# Substitutions in a minibinder against a thioredoxin-related protein

The target was a thioredoxin-related protein from Catalinimonas alkaloidigena, possibly represented here by a single domain. The binder was a helical miniprotein of 64 residues.

Target sequence: MRWLAFALVGLWGAVGSSRAQSLERLAFAQLDSAMQQPRPVVVLVTTSWCRYCALMRQTTLRDPEVIWQLNQRFYFVELDAEQREPVHFKGTTYAFRPTGQDTGLHDLAATLAEVDGTVTYPTVVMLNPQYEIVFQHPGALTAAELLRVLRQL

Starting binder sequence: MRELMRRFRAAYRRGDTEAMARLFGLDPDELSIVEEAREASPYESIPFVLVQQAARELRERRAQ

Folding the sequences together gives this model.
């Protein structure tokens, strides 16, 4: 019944026009391999309880142009500042450090997201292909604000 | 780069546009670059990137 396929071709064409669908996320462990094609890295440092982090995921990170820029020109990584799993990055293993009362801070989040002695959630961090920090913003960014930075890098 | 960002934040917070420009080797007659970047966003992190990029482009044009 191959002639039913031409009616579905119209549906395929409509489906195929949805180009920048979902934001591609990498783990930190994947960055060294991905850097065979050099790109800057965007790290979103979050916690599970952070309301402004949730807002960014539901607004900024759903913007089609943000998704397209991040997927095409950057590597995007999320880092939960309270994750228990160690992260291997730049030849160093970063671990979760308890601070008491069922809370703690992952050492990589502290390393990347500290601005003037404090860590804020969310923090947007950008690294060049040599993993040097080239941008830090404590707080949420709108799609327009994030795009303004992405276009400069 | 973190030290440059820290110095820029300090200058930004005190309103010292001449210091902001000097961090990127901009002349006093190029302060409009800094003022335009400050007007583009209320966040110091965004002006930093805008001024850095504008200064880079200006040096590249002058080298031609």
């Amino acid at each position: 019944m191959r002639w039913l396929a031409f009616a579905l071709v119209g549906l395929w064409g409509a489906v195929g026009s949805s180009r920048a669908q979902s934001l591609e996320r990498l783990a930190f462990a994947q960055l060294d391999s991905a850097m065979q094609q050099p790109r800057p890295v965007v790290v979103l440092v979050t916690t599970s309880w952070c309301r402004y982090c949730a807002l960014m995921r539901q607004t900024t990170l759903r913007d089609p142009e943000v998704i397209w820029q991040l997927n095409q020109r950057f590597y995007f990584v999320e880092l939960d500042a309270e994750q228990r799993e160690p992260v291997h990055f730049k030849g160093t293993t970063y671990a979760f450090r308890p601070t008491g009362q069922d809370t703690g801070l992952h050492d990589l989040a502290a390393t990347l997201a500290e601005v003037d002695g404090t860590v804020t959630y969310p923090t947007v961090v950008m690294l060049n292909p040599q993993y040097e920090i080239v941008f830090q913003h404590p707080g949420a960014l709108t799609a327009a604000e994030l795009l303004r930075v992405l276009r400069q890098l | 780069m973190r030290e440059l960002m820290r110095r820029f934040r300090a200058a930004y917070r005190r309103g010292d546009t001449e210091a902001m420009a000097r961090l990127f080797g901009l002349d006093p007659d190029e302060l409009s670059i800094v003022e335009e970047a400050r007007e583009a966003s209320p966040y110091e992190s965004i002006p930093f990137v805008l001024v850095q990029q504008a200064a880079r482009e200006l040096r590249e044009r002058r080298a031609q």

The site on the target comprised a strand from Val134 to His137, the helical residues Thr111, Leu112, Glu145, Arg148, Val149 and Gln152, and the loop residues Glu114, Val115, Asp116, Ile133 and Leu141. Throughout, residues numbered above 100 belong to the target and all others to the binder.

All structures and binding effects were computed, not measured, and may be mistaken. Each design was made from, and compared with, the best one up to that point, called the baseline.

## 1. Tyr12Phe and Glu39Ala

Neither Tyr12, in binder helix 1, nor Glu39, in helix 3, made a lasting contact with the target. The predicted effect of replacing them was positive, and this design became the baseline. The new residues also stayed clear of the target, and a hydrogen bond from the Ala40 backbone to target Arg148 disappeared, so the contacts did not explain the gain.

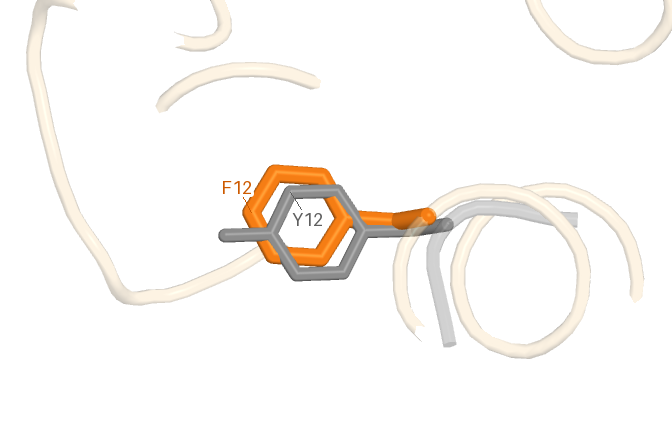
Tyr12Phe, with no target residue near enough to draw; close-ups show old side chains in gray, new ones in orange and target residues in blue. Here and below, any dashes link polar atoms that lie close in one sampled model; the text follows the consensus of the predictions, so the two can differ.

## 2. Ser45Thr and Phe48Ala

In helix 4, Ser45 lay against target Phe135 and His137 and hydrogen-bonded to the latter, while Phe48 only grazed Val134. This design was a much poorer predicted binder and could not be placed reliably on the target. Threonine's extra methyl group may have crowded the strand, or losing the phenyl ring may have weakened the binder's own packing.

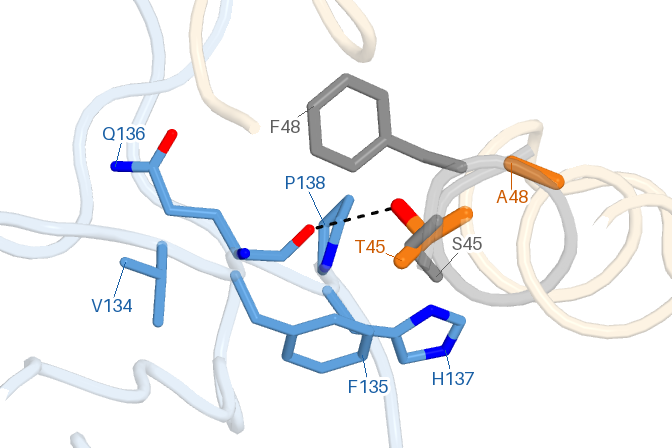
Ser45Thr and Phe48Ala beside the target stretch from Val134 to Pro138.

## 3. Ile46Asn and Val49Ser

Both positions lay in helix 4, where Ile46 rested on target Glu145 and Val49 on Phe135, Val149 and Gln152. Predicted affinity was far lower, and no dependable model of the complex emerged. Two polar side chains probably could not cover this partly hydrophobic surface without a cost in desolvation, although their separate effects were unknown.

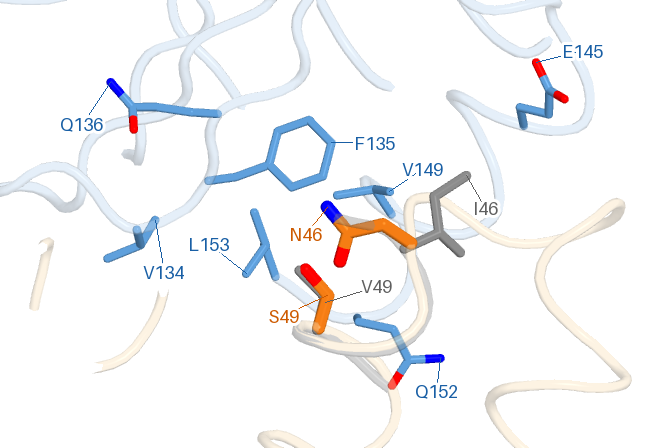
Ile46Asn and Val49Ser, overlaid on the baseline pose, near target Phe135, Glu145, Val149 and Gln152.

## 4. Arg2Glu and Ala40Met

Arg2, in helix 1, donated a hydrogen bond to the backbone of target Thr111, and Ala40, in helix 3, brushed Arg148. The pair was predicted to diminish binding. Glu2 lay against Ile133 without the hydrogen bond, while Met40 settled onto Arg148. Glutamate cannot normally donate to a backbone carbonyl, and that loss may have outweighed any added packing.

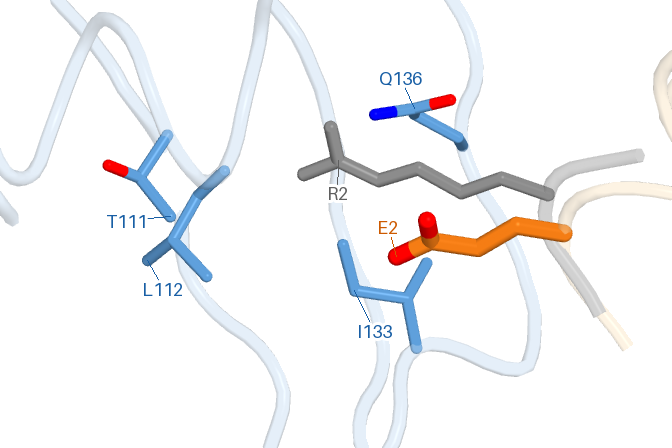
Arg2Glu with target Thr111, Leu112, Ile133 and Gln136.

## 5. Arg2Gln and Arg9Lys

Both arginines belonged to helix 1: Arg2 bonded to the target's Thr111 backbone, and Arg9 lay along Val115 while forming a salt bridge with Asp116. The design was predicted to bind much more weakly. Gln2 merely skimmed Ile133, and Lys9 kept the salt bridge but left Val115. New contacts with Arg148, from the Ala40 backbone and Leu50, did not compensate. Arginine's reach and broad guanidinium group probably mattered at one or both positions.

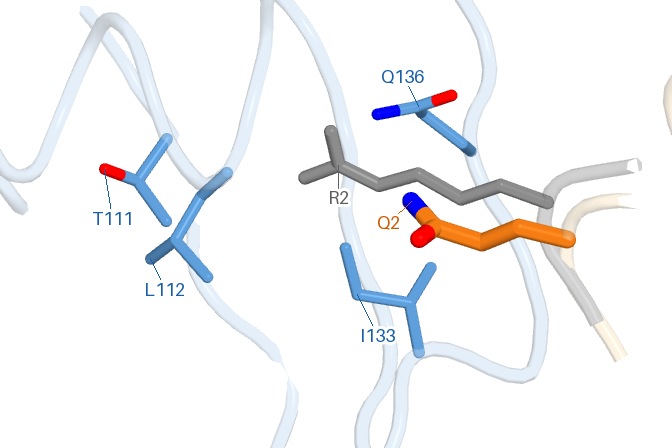
Arg2Gln with target Thr111, Leu112, Ile133 and Gln136.

## 6. Ala40Val and Ile46Val

Ala40 had only a glancing contact with target Arg148, and Ile46 sat against Glu145. The predicted effect was strongly negative. Val40 leaned on Arg148, Val46 contacted Val149 in place of Glu145, and binder Ser41 gained a hydrogen bond to Glu145. Shortening residue 46 may have loosened the fit, or the β-branched valine may have suited helix 3 poorly.

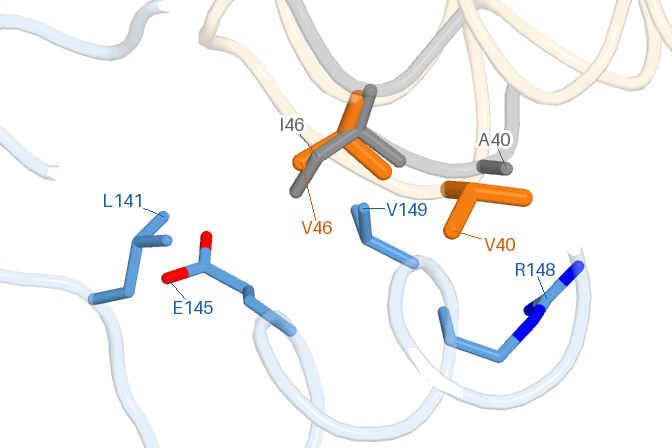
Ala40Val and Ile46Val with target Leu141, Glu145, Arg148 and Val149.

## 7. Ala40Leu and Glu44Pro

Ala40 lay just within reach of target Arg148, whereas Glu44, at the start of helix 4, had no persistent target contact. These substitutions were predicted to boost binding, and both were carried forward. Leu40 still touched Arg148 only lightly and Pro44 stayed off the target, but Ile46 now also rested on Arg148. Proline is often favorable in a helix's first turn and may have steadied helix 4, although its contribution was not separated from leucine's.

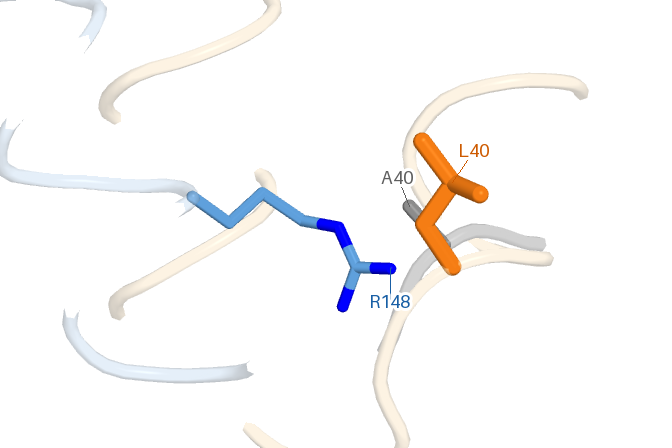
Ala40Leu next to target Arg148.

## 8. Tyr43Leu and Leu50Glu

Tyr43, in the loop before helix 4, contacted target His137, and Leu50, within that helix, covered Arg148 and Gln152. Predicted affinity fell sharply. Leu43 stayed on His137, and Glu50 formed a salt bridge with Arg148 and a hydrogen bond with Gln152. However, Ile46 lost Arg148 and Val49 lost Val149. The new polar bonds were perhaps a poor exchange for nonpolar packing, and losing the aromatic ring may have added to the cost.

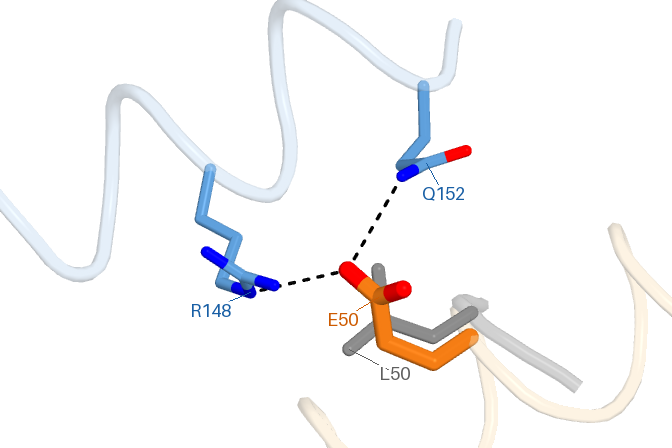
Leu50Glu with target Arg148 and Gln152.

## 9. Ser45Thr and Val49Ile

Ser45 fitted against target Phe135 and hydrogen-bonded to His137; one turn along, Val49 met Phe135, Val149 and Gln152. With both enlarged, the design was predicted to bind far more weakly, and its position on the target was uncertain. Ser45Thr had now accompanied two large losses, suggesting little spare room beside the strand, though isoleucine could have contributed here.

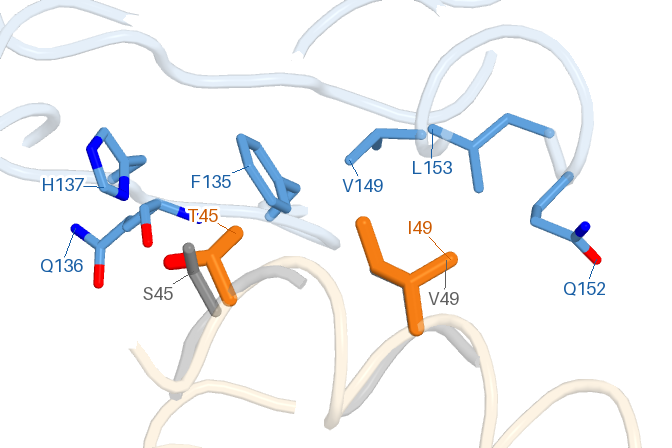
Ser45Thr and Val49Ile, overlaid on the baseline pose, near target Phe135, His137, Val149 and Gln152.

## 10. Arg7Gln and Thr17Ile

Arg7, in helix 1, and Thr17, in helix 2, both lay outside the interface. Predicted affinity was essentially unchanged, and the baseline was retained. Neither Gln7 nor Ile17 engaged the target, which was consistent with tolerance at these positions.

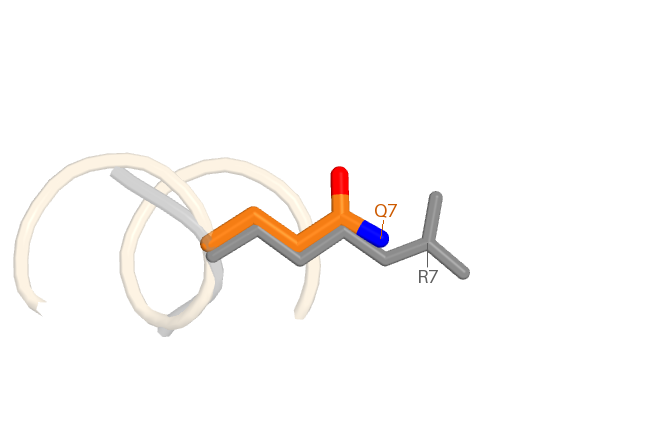
Arg7Gln, with no target residue near enough to draw.

## 11. Arg9Tyr and Phe48Trp

Arg9 lay on target Val115 and paired with Asp116, while Phe48 sat at the fringe of Val134. The substitutions were predicted to diminish binding greatly, leaving no trustworthy bound arrangement. Tyrosine could not supply the salt bridge, and the larger tryptophan may have disturbed packing near the strand; either could have been responsible.

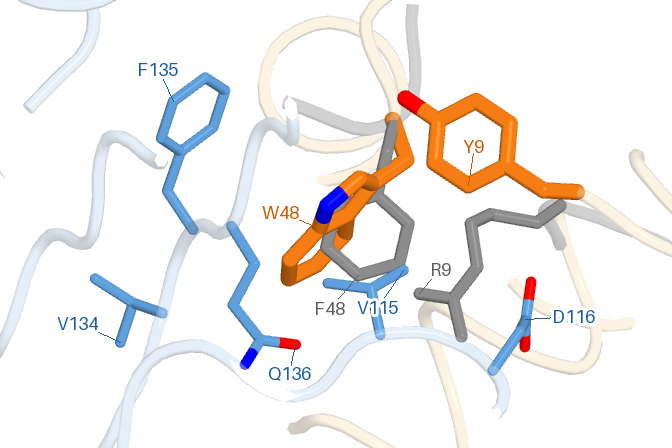
Arg9Tyr and Phe48Trp, overlaid on the baseline pose, near target Val115, Asp116, Val134 and Phe135.

## 12. Ser45Phe and Phe48Met

Ser45 was tucked against target Phe135 and His137, bonding to the histidine, and Phe48 made slight contact with Val134. The result was a far poorer predicted binder whose placement was unresolved. A phenyl ring at position 45 removed the hydroxyl and probably exceeded the available space, although an effect of Met48 could not be excluded.

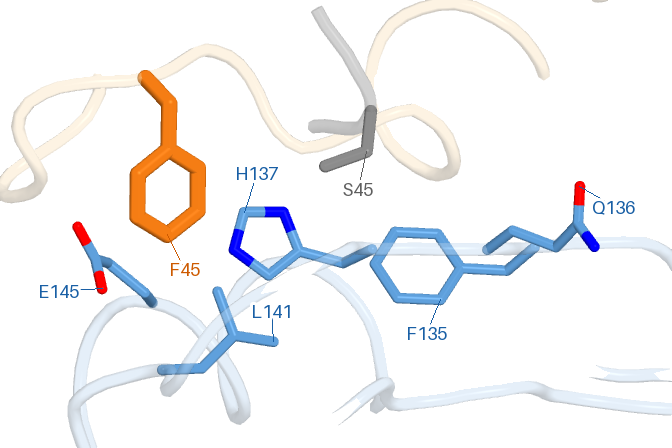
Ser45Phe, overlaid on the baseline pose, near target Phe135, His137, Leu141 and Glu145.

## 13. Tyr43Trp and Gln53Val

Tyr43 rested on target His137, and Gln53, farther along helix 4, on Gln152. The predicted effect was roughly neutral, so neither substitution was adopted. Trp43 kept the His137 contact and added a hydrogen bond to Glu145, while Val53 remained against Gln152. Both positions appeared to accept alternatives that preserved packing, and the extra bond brought no evident net benefit.

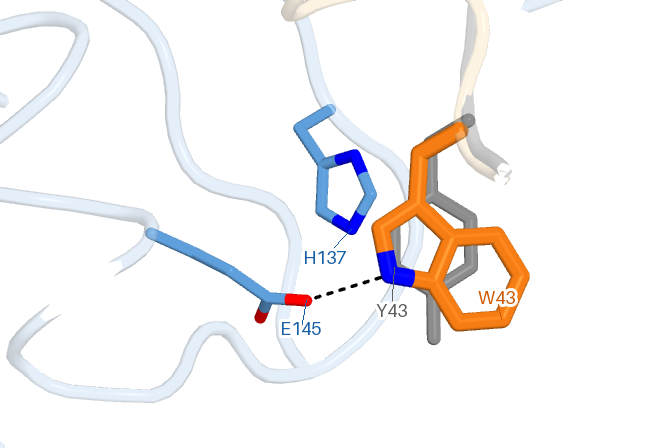
Tyr43Trp with target His137 and Glu145.

## 14. Met5Asn and Leu50Trp

Met5, in helix 1, spanned target Ile133, Val134 and Phe135, and Leu50 lay across Arg148 and Gln152. Predicted affinity was much lower, with no reliable structure for the complex. The short, polar asparagine was probably a poor match for that hydrophobic stretch, and tryptophan may have been too bulky against the target helix.

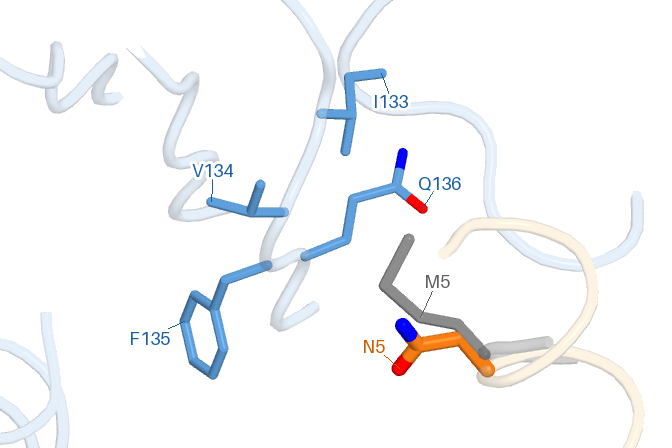
Met5Asn beside the target stretch from Ile133 to Gln136.

## 15. Pro47Val and Glu57Arg

Pro47 and Glu57 both lay in helix 4 without any sustained target contact. The design was predicted to bind more tightly and replaced the baseline. Val47 stayed off the target and Arg57 just reached Gln152. Elsewhere, Tyr43 regained contacts with Leu141 and Glu145, and Ile46 extended to Phe135. Removing a proline from within the helix may have seated these neighbors better, but the arginine could equally have contributed.

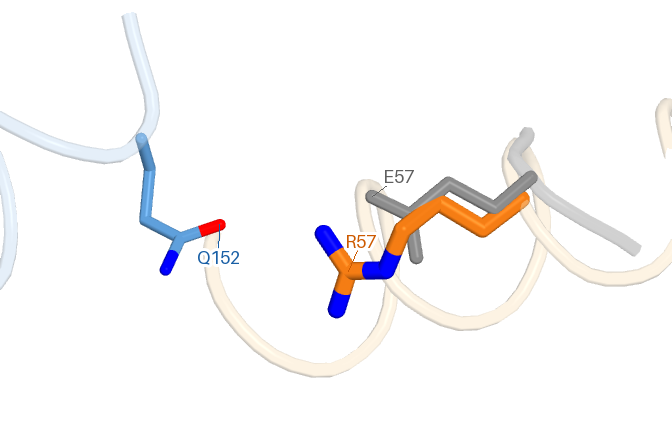
Glu57Arg next to target Gln152.

## 16. Arg2Asp and Ile46Tyr

Arg2 bonded to the target's Thr111 backbone and lay on Ile133, while Ile46 nestled among Phe135, Glu145, Arg148 and Val149. The predicted effect was markedly negative, and the binder's location became uncertain. Aspartate lacked arginine's length and hydrogen-bond donors, and tyrosine probably did not fit the space that isoleucine had filled.

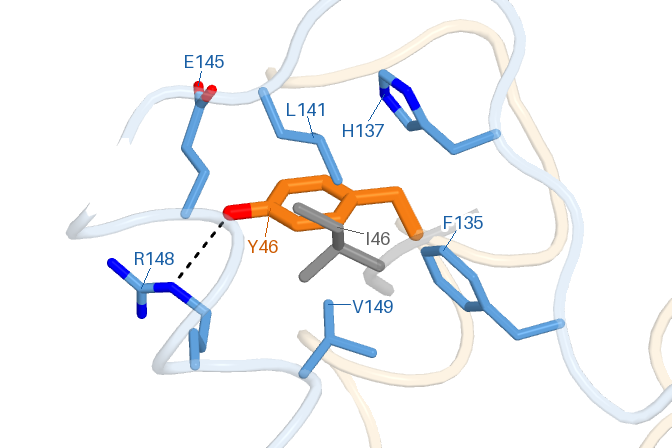
Ile46Tyr among target Phe135, His137, Leu141, Glu145, Arg148 and Val149.

## 17. Val49Ile and Gln53Glu

Val49 contacted target Phe135, Val149 and Gln152, and Gln53 also lay against Gln152. Predicted binding stayed about the same, and the baseline stood. Ile49 kept Phe135 and Gln152 but not Val149, and Glu53 remained on Gln152. This tolerance of isoleucine pointed to Ser45Thr as the likelier cause of the loss in design 9, although the surrounding sequences differed.

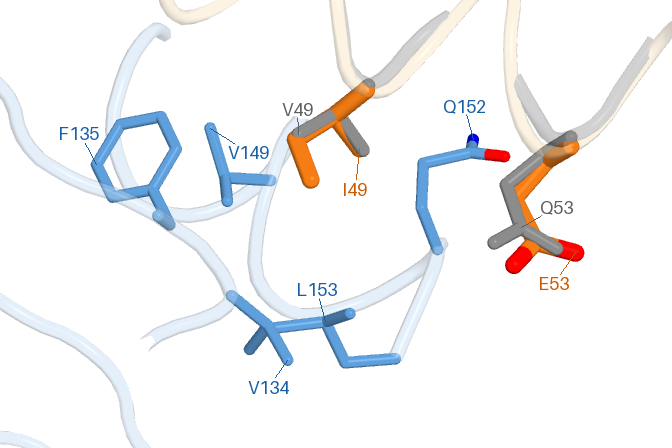
Val49Ile and Gln53Glu with target Phe135, Val149 and Gln152.

## 18. Arg2Tyr and Ser45Tyr

Arg2 engaged target Ile133 and the Thr111 backbone, and Ser45 sat on Phe135 and His137, hydrogen-bonding to the latter. The two tyrosines were predicted to diminish binding severely, and no credible complex was obtained. The rigid ring probably could not reproduce arginine's reach at position 2 or fit serine's small niche at position 45.

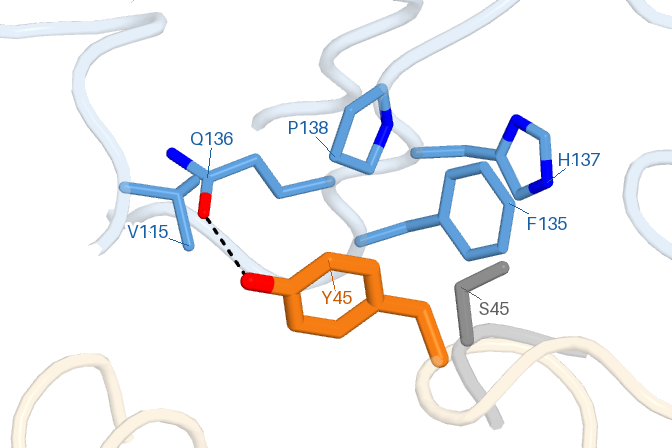
Ser45Tyr near target Val115, Phe135, Gln136 and His137.

## 19. Leu40Ile and Ile46Trp

Leu40 by now rested on target Arg148, and Ile46 was surrounded by Phe135, Glu145, Arg148 and Val149. This design was predicted to bind much more weakly and had no well-defined place on the target. Tryptophan probably overfilled the space at position 46, while β-branching at position 40 may have been unfavorable, as suspected for valine.

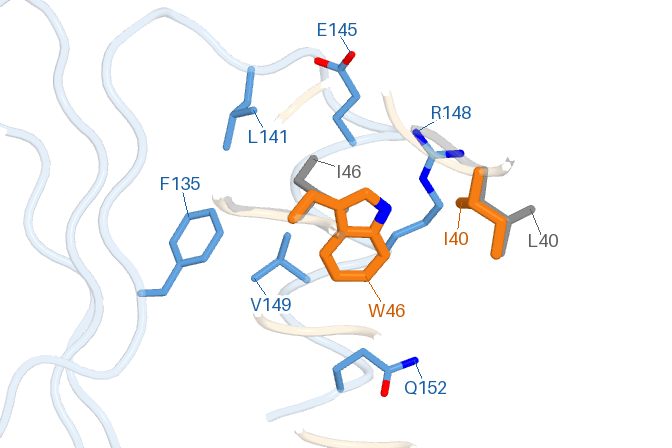
Leu40Ile and Ile46Trp near target Phe135, Glu145, Arg148 and Val149.

## The best design

Design 15 was the best overall, carrying Tyr12Phe, Glu39Ala, Ala40Leu, Glu44Pro, Pro47Val and Glu57Arg. It was a far better predicted binder than the starting design, and its interface was modelled with confidence.

Final binder sequence: MRELMRRFRAAFRRGDTEAMARLFGLDPDELSIVEEARALSPYPSIVFVLVQQAARRLRERRAQ

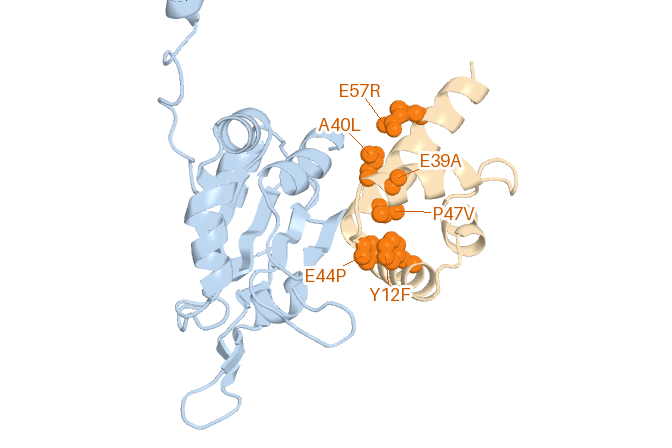
The final complex, with the target in pale blue, the binder in pale orange and side chains that differ from the start as orange spheres.

## What the predictions favored

The predicted gains came from substitutions at the edge of the interface or outside it, possibly through better support of the existing contacts. Because substitutions came in pairs, preferences at single positions remained inferences.

In helix 1, the predictions favored arginine at position 2 for the target's Thr111 backbone, hydrophobic Met5 over Phe135, and arginine at position 9 for Val115 and Asp116. Met1 on Val134 and the salt bridge from Arg13 to Asp116 were retained but never varied.

In helix 4, they favored a small serine at position 45 against Phe135 and His137, followed by medium aliphatic side chains: isoleucine at 46, valine or isoleucine at 49, and leucine at 50. These covered Phe135 and the target helix from Glu145 to Gln152. Nearby, leucine at 40 suited Arg148, tyrosine or tryptophan at 43 suited His137, and position 53 accepted glutamine, valine or glutamate. Phe48 was best kept, although it was only replaced alongside changes to key contacts.

The predictions argued against replacing Arg2 or Arg9, enlarging Ser45, shrinking or enlarging Ile46, placing tryptophan at 50, and introducing polar side chains at 5, 46, 49 or 50. They favored keeping close nonpolar packing, even where a substitution offered a new salt bridge or hydrogen bond in its place.